# Substitutions in a minibinder against a Microbulbifer cupin domain-containing protein

The binder covers a patch of strands and neighboring loops on a cupin domain-containing protein from Microbulbifer. The strands present aromatic and small hydrophobic side chains alongside a glutamate and a lysine, while the loops add histidines, a tyrosine and several acidic residues.

Target sequence, possibly one domain of the protein: MSKHHIMFEHESASTIETVDAPDFTSHENMSGWKARAVEDAGIFMFQFEIDPGAVEYPIHTSDEAWLAYVVSGHGTLYAGDAGENRTEGITYGAGDFITFKPNTPHGWVNGDDKSLILLAKVSHSV

Starting binder sequence: RRRRRRPLTPEELLALMLRAVGTGSIAAVWEVDARIQLYTGDEEVASEAFDLLYDRVERLREAGEAEREALAREVRREVRRAAAALYERLQ

The two are predicted to dock like this:
């Protein structure tokens, strides 16, 4: 069944508009990870699907704040130190919210089910 | 019917790609891929952008301290050429 980005347009007397959702993309360098995104209402939002057996997302940082929600699946998130070494881990599952504050090292290992994650940040002009 | 996607400008594409290599973030590489797909629908160009940026980010991460600045300048030159070439294909 097709997936959409549904939008309510025009103040006071609205209309409903839709466009097709973007297709997911995947890459051999990140085997088992697929992503797509929408950007609207000042928000850039990824949708990630992570397969069982997907490669580890190694400890990394972003200079932006991200808010995530686990729609389904489970796995392990790792904190890290300045040398990108794992320091501690915590499991995630459906219904969890995750905040990655700017410049905080973290890593991601999926569990034995497919995970579906929403991951959002404030939009930036480029 | 489908809404026309807004044009992605050559300045925007370059800025996205330079940011990815400047921050050294795989998340920023994914963002370039996702924005190209979102605004143009061109999976092939999005995938090529991902691959070339992923490789450059990895090279910069692995570089020794003494060589990183020179490598970063070389990578930025390569990204400028690649962005121009990729943009031509989106026309």

The binder's second helix lies across the patch, with its Trp30 against target Phe46 and Phe48. Helix 1 meets the target's last residue, Val126, and helix 3 runs beside the loop holding target His27.

All structures and binding outcomes here are computed predictions, with no measurements behind them. Each design is built on and compared with the baseline, the best design so far, and every substitution is in the binder.

1. When you change tryptophan 30 to valine, glutamate 31 to isoleucine and arginine 35 to leucine, predicted affinity falls sharply. In the baseline, binder Trp30 nestles among target residues including Trp33, Phe46 and Phe48, while binder Glu31 and Arg35 form salt bridges with target Lys121 and Glu39, respectively. The variant cannot be placed reliably on the target. Losing a large ring and both charge pairs is a plausible cause, but their shares cannot be separated.

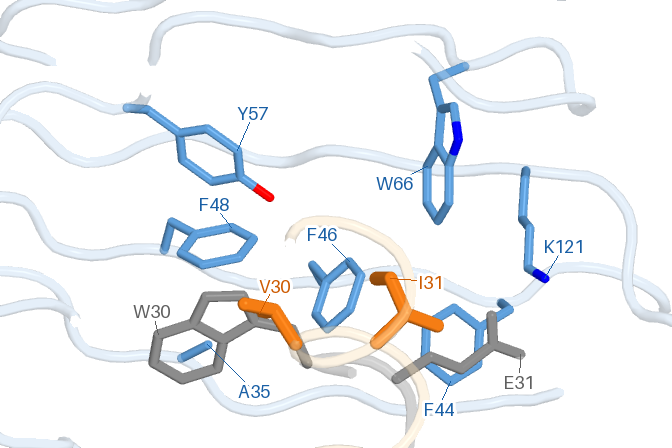
Tryptophan 30 to valine and glutamate 31 to isoleucine are overlaid on the earlier pose, with old side chains gray, new ones orange and target residues, including Phe44, Phe46, Phe48 and Lys121, blue. Here and below, any dashes link polar atoms that lie close in one sampled model; the text counts only contacts that most of the models share.

2. At a quick look, arginine 35 to methionine seems neutral for predicted binding. Methionine gives up the salt bridge to target Glu39 but rests against both that residue and target Phe44. It also removes a positive charge near target Lys121, so packing and reduced repulsion may offset the lost bridge. The baseline keeps arginine.

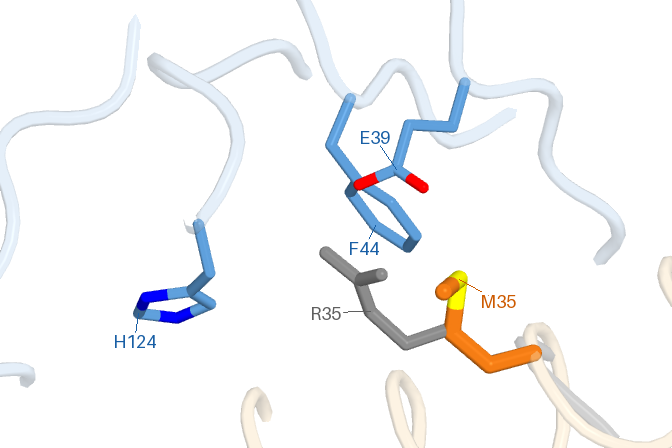
Arginine 35 to methionine is shown with target Glu39, Phe44 and His124.

3. Carrying alanine 27 to aspartate, glutamate 43 to proline and arginine 59 to glutamate, the binder is predicted to attach more firmly. Binder Asp27 keeps alanine's backbone hydrogen bond to target Tyr57 and adds hydrogen bonds to Tyr57 and His60, both suitable donors for a carboxylate. Binder Trp30 also gains contact with that tyrosine. The new proline and glutamate make no lasting target contact, so aspartate is the likeliest contributor, though it is not tested alone. All three substitutions enter the baseline.

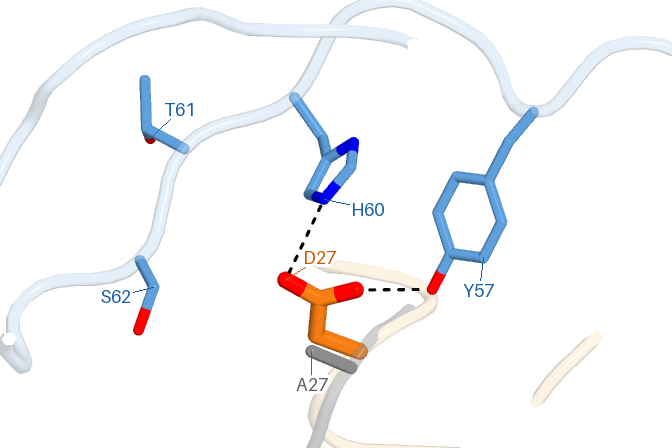
Alanine 27 to aspartate is shown with target Tyr57, His60, Thr61 and Ser62.

4. With proline 43 to glutamate in place, modelled binding stays about level. Neither side chain holds a contact with the target from this helix 3 position. The reversal suggests that proline contributes little to the preceding gain, although it remains in the baseline.

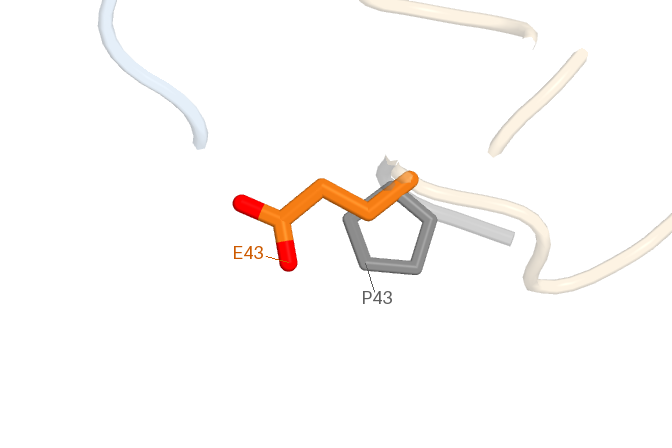
Proline 43 to glutamate is shown with no target residue near enough to draw.

5. For arginine 35 to asparagine with leucine 38 to aspartate, the prediction is much weaker binding than the baseline. Binder Leu38 ordinarily lies against target Pro22, Val38 and Glu39, and binder Arg35 pairs with that same glutamate. No dependable bound arrangement emerges for the variant. Removing a positive charge and adding a negative one beside an acidic, partly greasy patch probably suits it poorly.

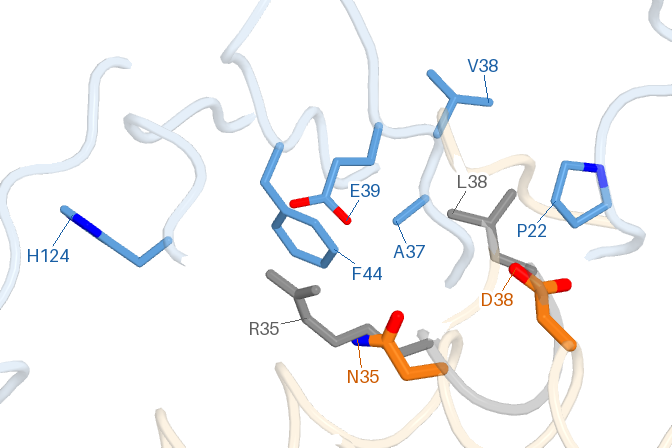
Leucine 38 to aspartate and arginine 35 to asparagine are overlaid on the earlier pose beside target Pro22, Val38, Glu39 and Phe44.

6. When you change leucine 38 to valine, predicted affinity falls. Valine touches target Ala37 instead of reaching Pro22, Val38 and Glu39, and a new salt bridge from binder Arg5 to target Glu39 does not make up the difference. Being hydrophobic is apparently insufficient here: valine is shorter than leucine and also less favorable in a helix.

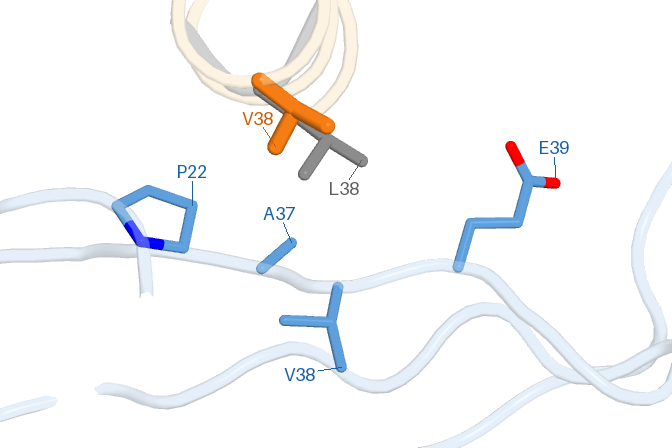
Leucine 38 to valine is shown with target Pro22, Ala37, Val38 and Glu39.

7. On a first reading, glutamine 37 to methionine seems to help predicted binding. Glutamine rests on target Thr25, whereas methionine reaches from helix 2 to both Thr25 and Asp23. Its flexible, nonpolar chain may fit better against the carbon atoms of this loop, even though binder Leu38 loses touch with target Glu39. Methionine joins the baseline.

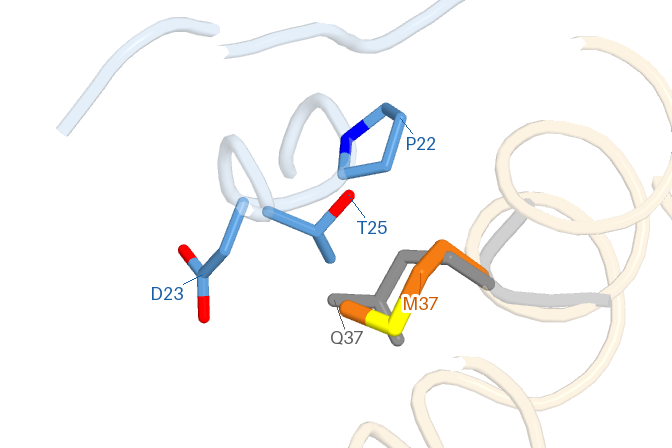
Glutamine 37 to methionine is shown with target Pro22, Asp23 and Thr25.

8. Carrying arginine 1 to glutamine, aspartate 33 to arginine and leucine 38 to tryptophan, the binder is expected to attach far less firmly. Binder Arg33 keeps a hydrogen bond to target Thr25 but trades the one to His27 for the backbone of Ser26. Binder Trp38 adds contacts with target His4 and Glu39, while position 1 stays unengaged. The contacts alone do not explain so large a drop, though the two bulkier side chains may fit awkwardly.

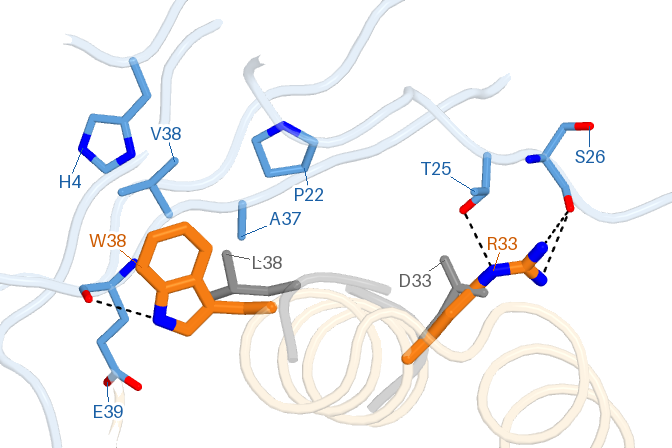
Leucine 38 to tryptophan and aspartate 33 to arginine are shown with target His4, Pro22, Thr25, Ser26, Val38 and Glu39.

9. With arginine 1 to serine, arginine 2 to tryptophan and serine 47 to leucine in place, computed binding stays roughly level. Binder Trp2 only grazes target Ile6, Phe8 and Asp40, and binder Ser1 finds no regular partner. Binder Leu47 settles against target His27, which serine only brushes. These contacts seem to add little, and the substitutions are not kept.

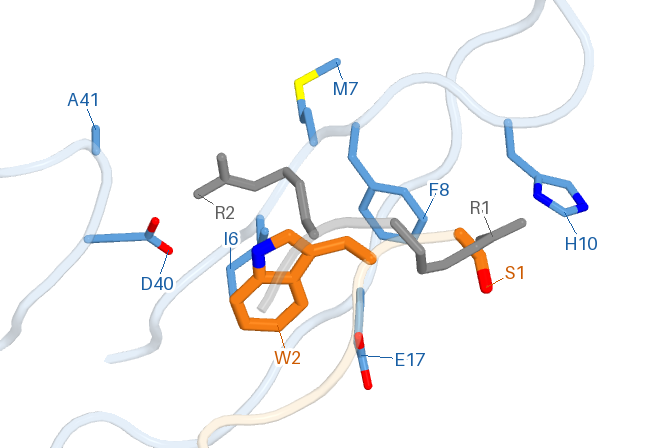
Arginine 2 to tryptophan and arginine 1 to serine are shown with target Ile6, Phe8, His10 and Asp40.

10. For arginine 2 to lysine, predicted binding is essentially unchanged from the baseline. Both side chains are positive, and neither holds on to the target from the binder's opening loop, which probably explains the indifference. Arginine stays.

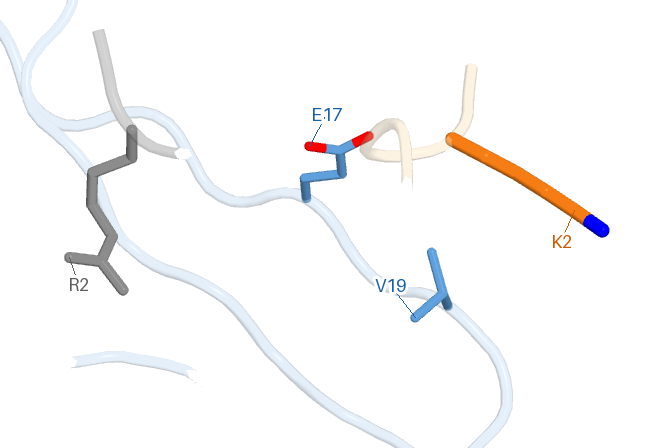
Arginine 2 to lysine is shown near target Glu17 and Val19, with the old binder overlaid on the new pose.

11. When you put proline 43 to glutamate into the current baseline, which now carries Met37, predicted affinity holds about steady. The glutamate just skims target Thr25, apparently too lightly to matter. This agrees with design 4, and proline again remains.

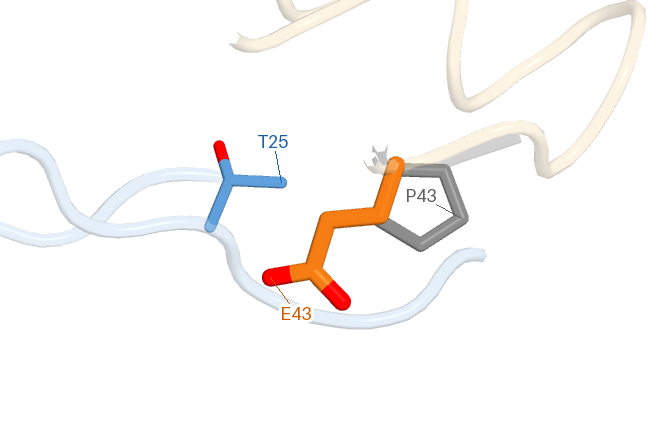
Proline 43 to glutamate is shown with target Thr25.

12. At first pass, alanine 15 to arginine with threonine 40 to asparagine seems to help modelled binding. On helix 1, binder Arg15 preserves the packing against target Val126 and adds a hydrogen bond to its backbone. Binder position 40 has no lasting contact before or after, while binder Asp33 and Leu38 gain packing against target Thr25 and Glu39, respectively. A long hydrogen-bond donor plausibly suits the target's chain end, but neither substitution is isolated. Both enter the baseline.

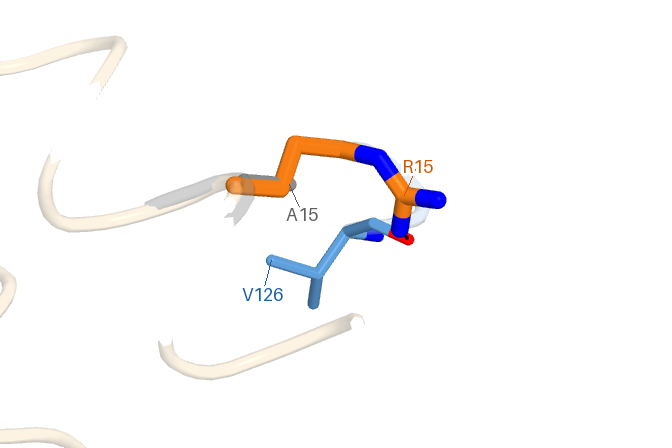
Alanine 15 to arginine is shown with target Val126.

13. Carrying arginine 1 to tryptophan and aspartate 33 to tyrosine, the binder is predicted to attach much less firmly. Binder Trp1 lies on target Phe8. Binder Tyr33, like the arginine in design 8, bonds to target Thr25 and Ser26 but lets go of His27. Binder Trp30 also loses target His27 and Trp33, and binder Met37 loses target Thr25. Bulk at position 33 may unsettle the packing against this loop, although both designs include other substitutions.

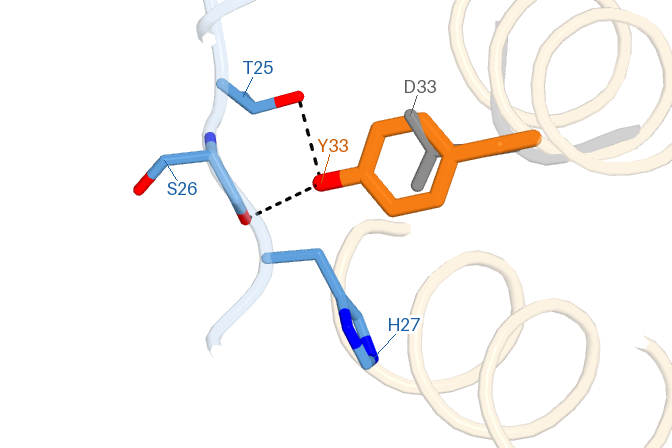
Aspartate 33 to tyrosine is shown with target Thr25, Ser26 and His27.

14. With glutamate 31 to aspartate and arginine 35 to valine in place, predicted binding falls. Binder Asp31 still pairs with target Lys121 but no longer reaches Phe44. Binder Val35 touches that phenylalanine but loses target Glu39. Since methionine does without the Glu39 salt bridge in design 2, reduced packing by the shorter side chains is a likelier explanation than charge alone.

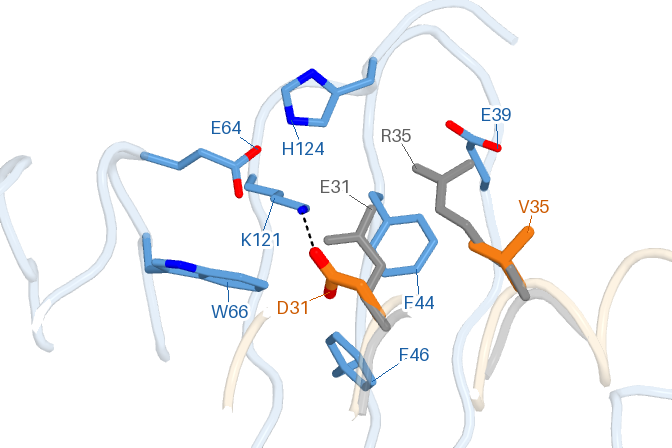
Glutamate 31 to aspartate and arginine 35 to valine are shown with target Glu39, Phe44, Glu64 and Lys121.

15. For arginine 15 to leucine, arginine 19 to tyrosine and methionine 37 to asparagine, the prediction is greatly weakened binding relative to the baseline. The variant's placement is too uncertain to read its contacts. It removes the side chains that hydrogen-bond to target Val126, pair with target Glu64 and cover target Asp23 and Thr25. Any of these losses could contribute.

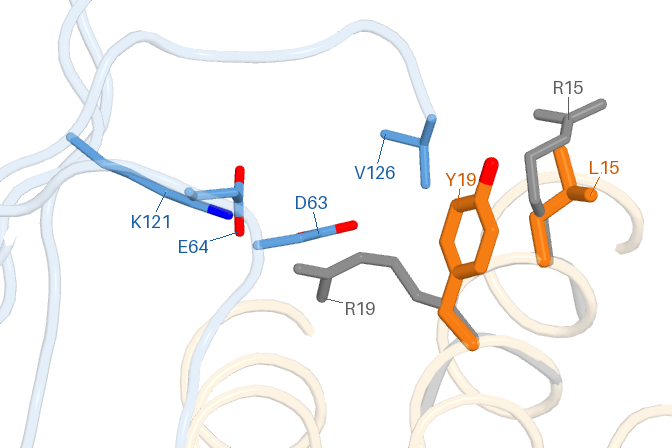
Arginine 19 to tyrosine and arginine 15 to leucine are overlaid on the earlier pose beside target Asp63, Glu64, Lys121 and Val126.

16. When you change leucine 38 to arginine and glutamate 58 to alanine, computed affinity falls. Binder Arg38 hydrogen-bonds to the backbone of target Glu39 but gives up leucine's packing against target Pro22, Val38 and Glu39. Binder position 58 has no persistent contact either way, so the lost hydrophobic fit is the more probable cause.

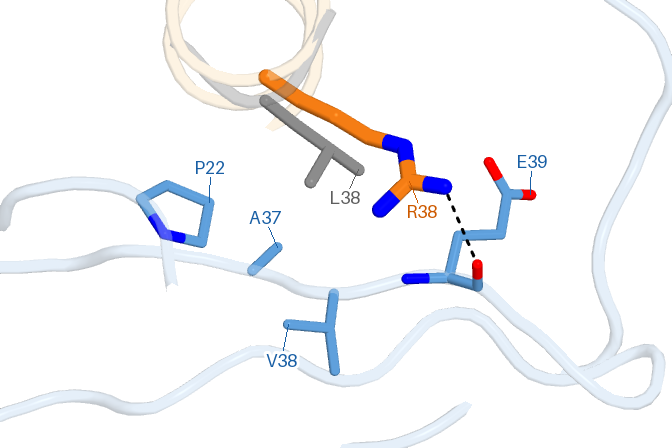
Leucine 38 to arginine is shown with target Pro22, Ala37, Val38 and Glu39.

17. In brief, the combination of arginine 5 to tyrosine, tyrosine 39 to asparagine and phenylalanine 50 to histidine seems to hurt predicted binding. Binder Asn39 loses the hydrogen bond to target Glu39, and binder His50 keeps target His27 but loses Asn29 and Met30. Binder Trp30 and Asp33 also lose interactions with target His27. Together, these losses may outweigh the new contacts of binder Tyr5 with target His5, Val19 and Glu39.

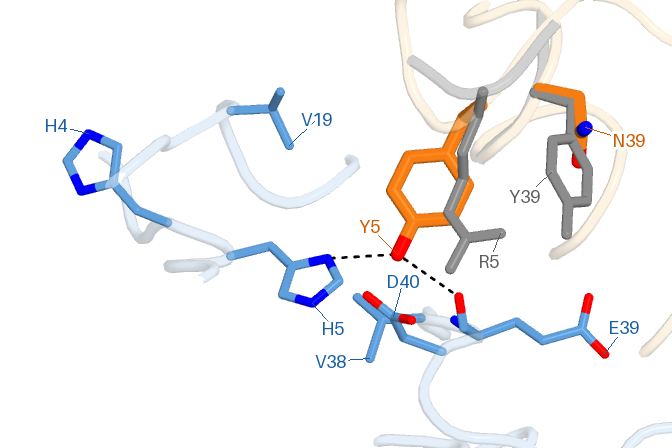
Arginine 5 to tyrosine and tyrosine 39 to asparagine are shown with target His4, His5, Val19 and Glu39.

Design 12 is the best overall, with a confidently modelled interface and far better predicted binding than the start. It carries alanine 15 to arginine, alanine 27 to aspartate, glutamine 37 to methionine, threonine 40 to asparagine, glutamate 43 to proline and arginine 59 to glutamate.

Final binder sequence: RRRRRRPLTPEELLRLMLRAVGTGSIDAVWEVDARIMLYNGDPEVASEAFDLLYDRVEELREAGEAEREALAREVRREVRRAAAALYERLQ

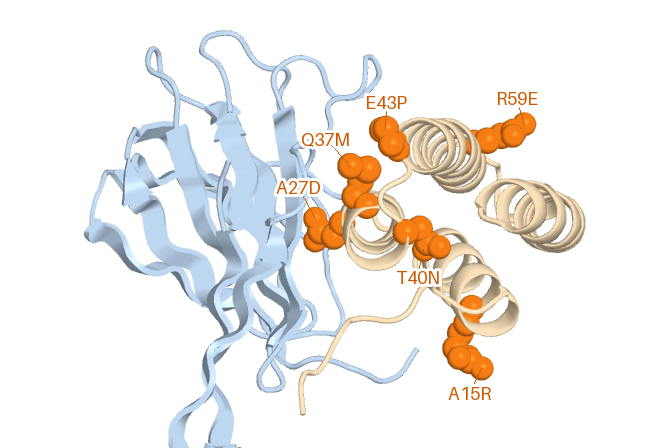
The whole final complex shows the target in pale blue and the binder in pale orange, with side chains that differ from the start as orange spheres.

Against this target, the predictions favor an interface carried by binder helix 2. They favor a large aromatic at position 30 over the target's phenylalanines, and small hydrogen-bond acceptors at 27 and 33, facing target Tyr57 and His60 on one loop and Thr25 and His27 on another. Methionine suits binder position 37 and leucine suits 38, the two preferences supported by single substitutions. Long side chains appear best at binder positions 31 and 35, with glutamate at the first and arginine or methionine at the second.

On the flanking helices, the predictions favor binder Arg15 and Arg19, facing target Val126 and Glu64. They also support keeping binder Tyr39 and Phe50, though all of this evidence comes from combined substitutions. They argue against bulk at binder position 33, short residues at 35, and shorter, charged or much larger replacements at 38. The substitutions tried at binder positions 2, 43 and 47 offer little predicted gain.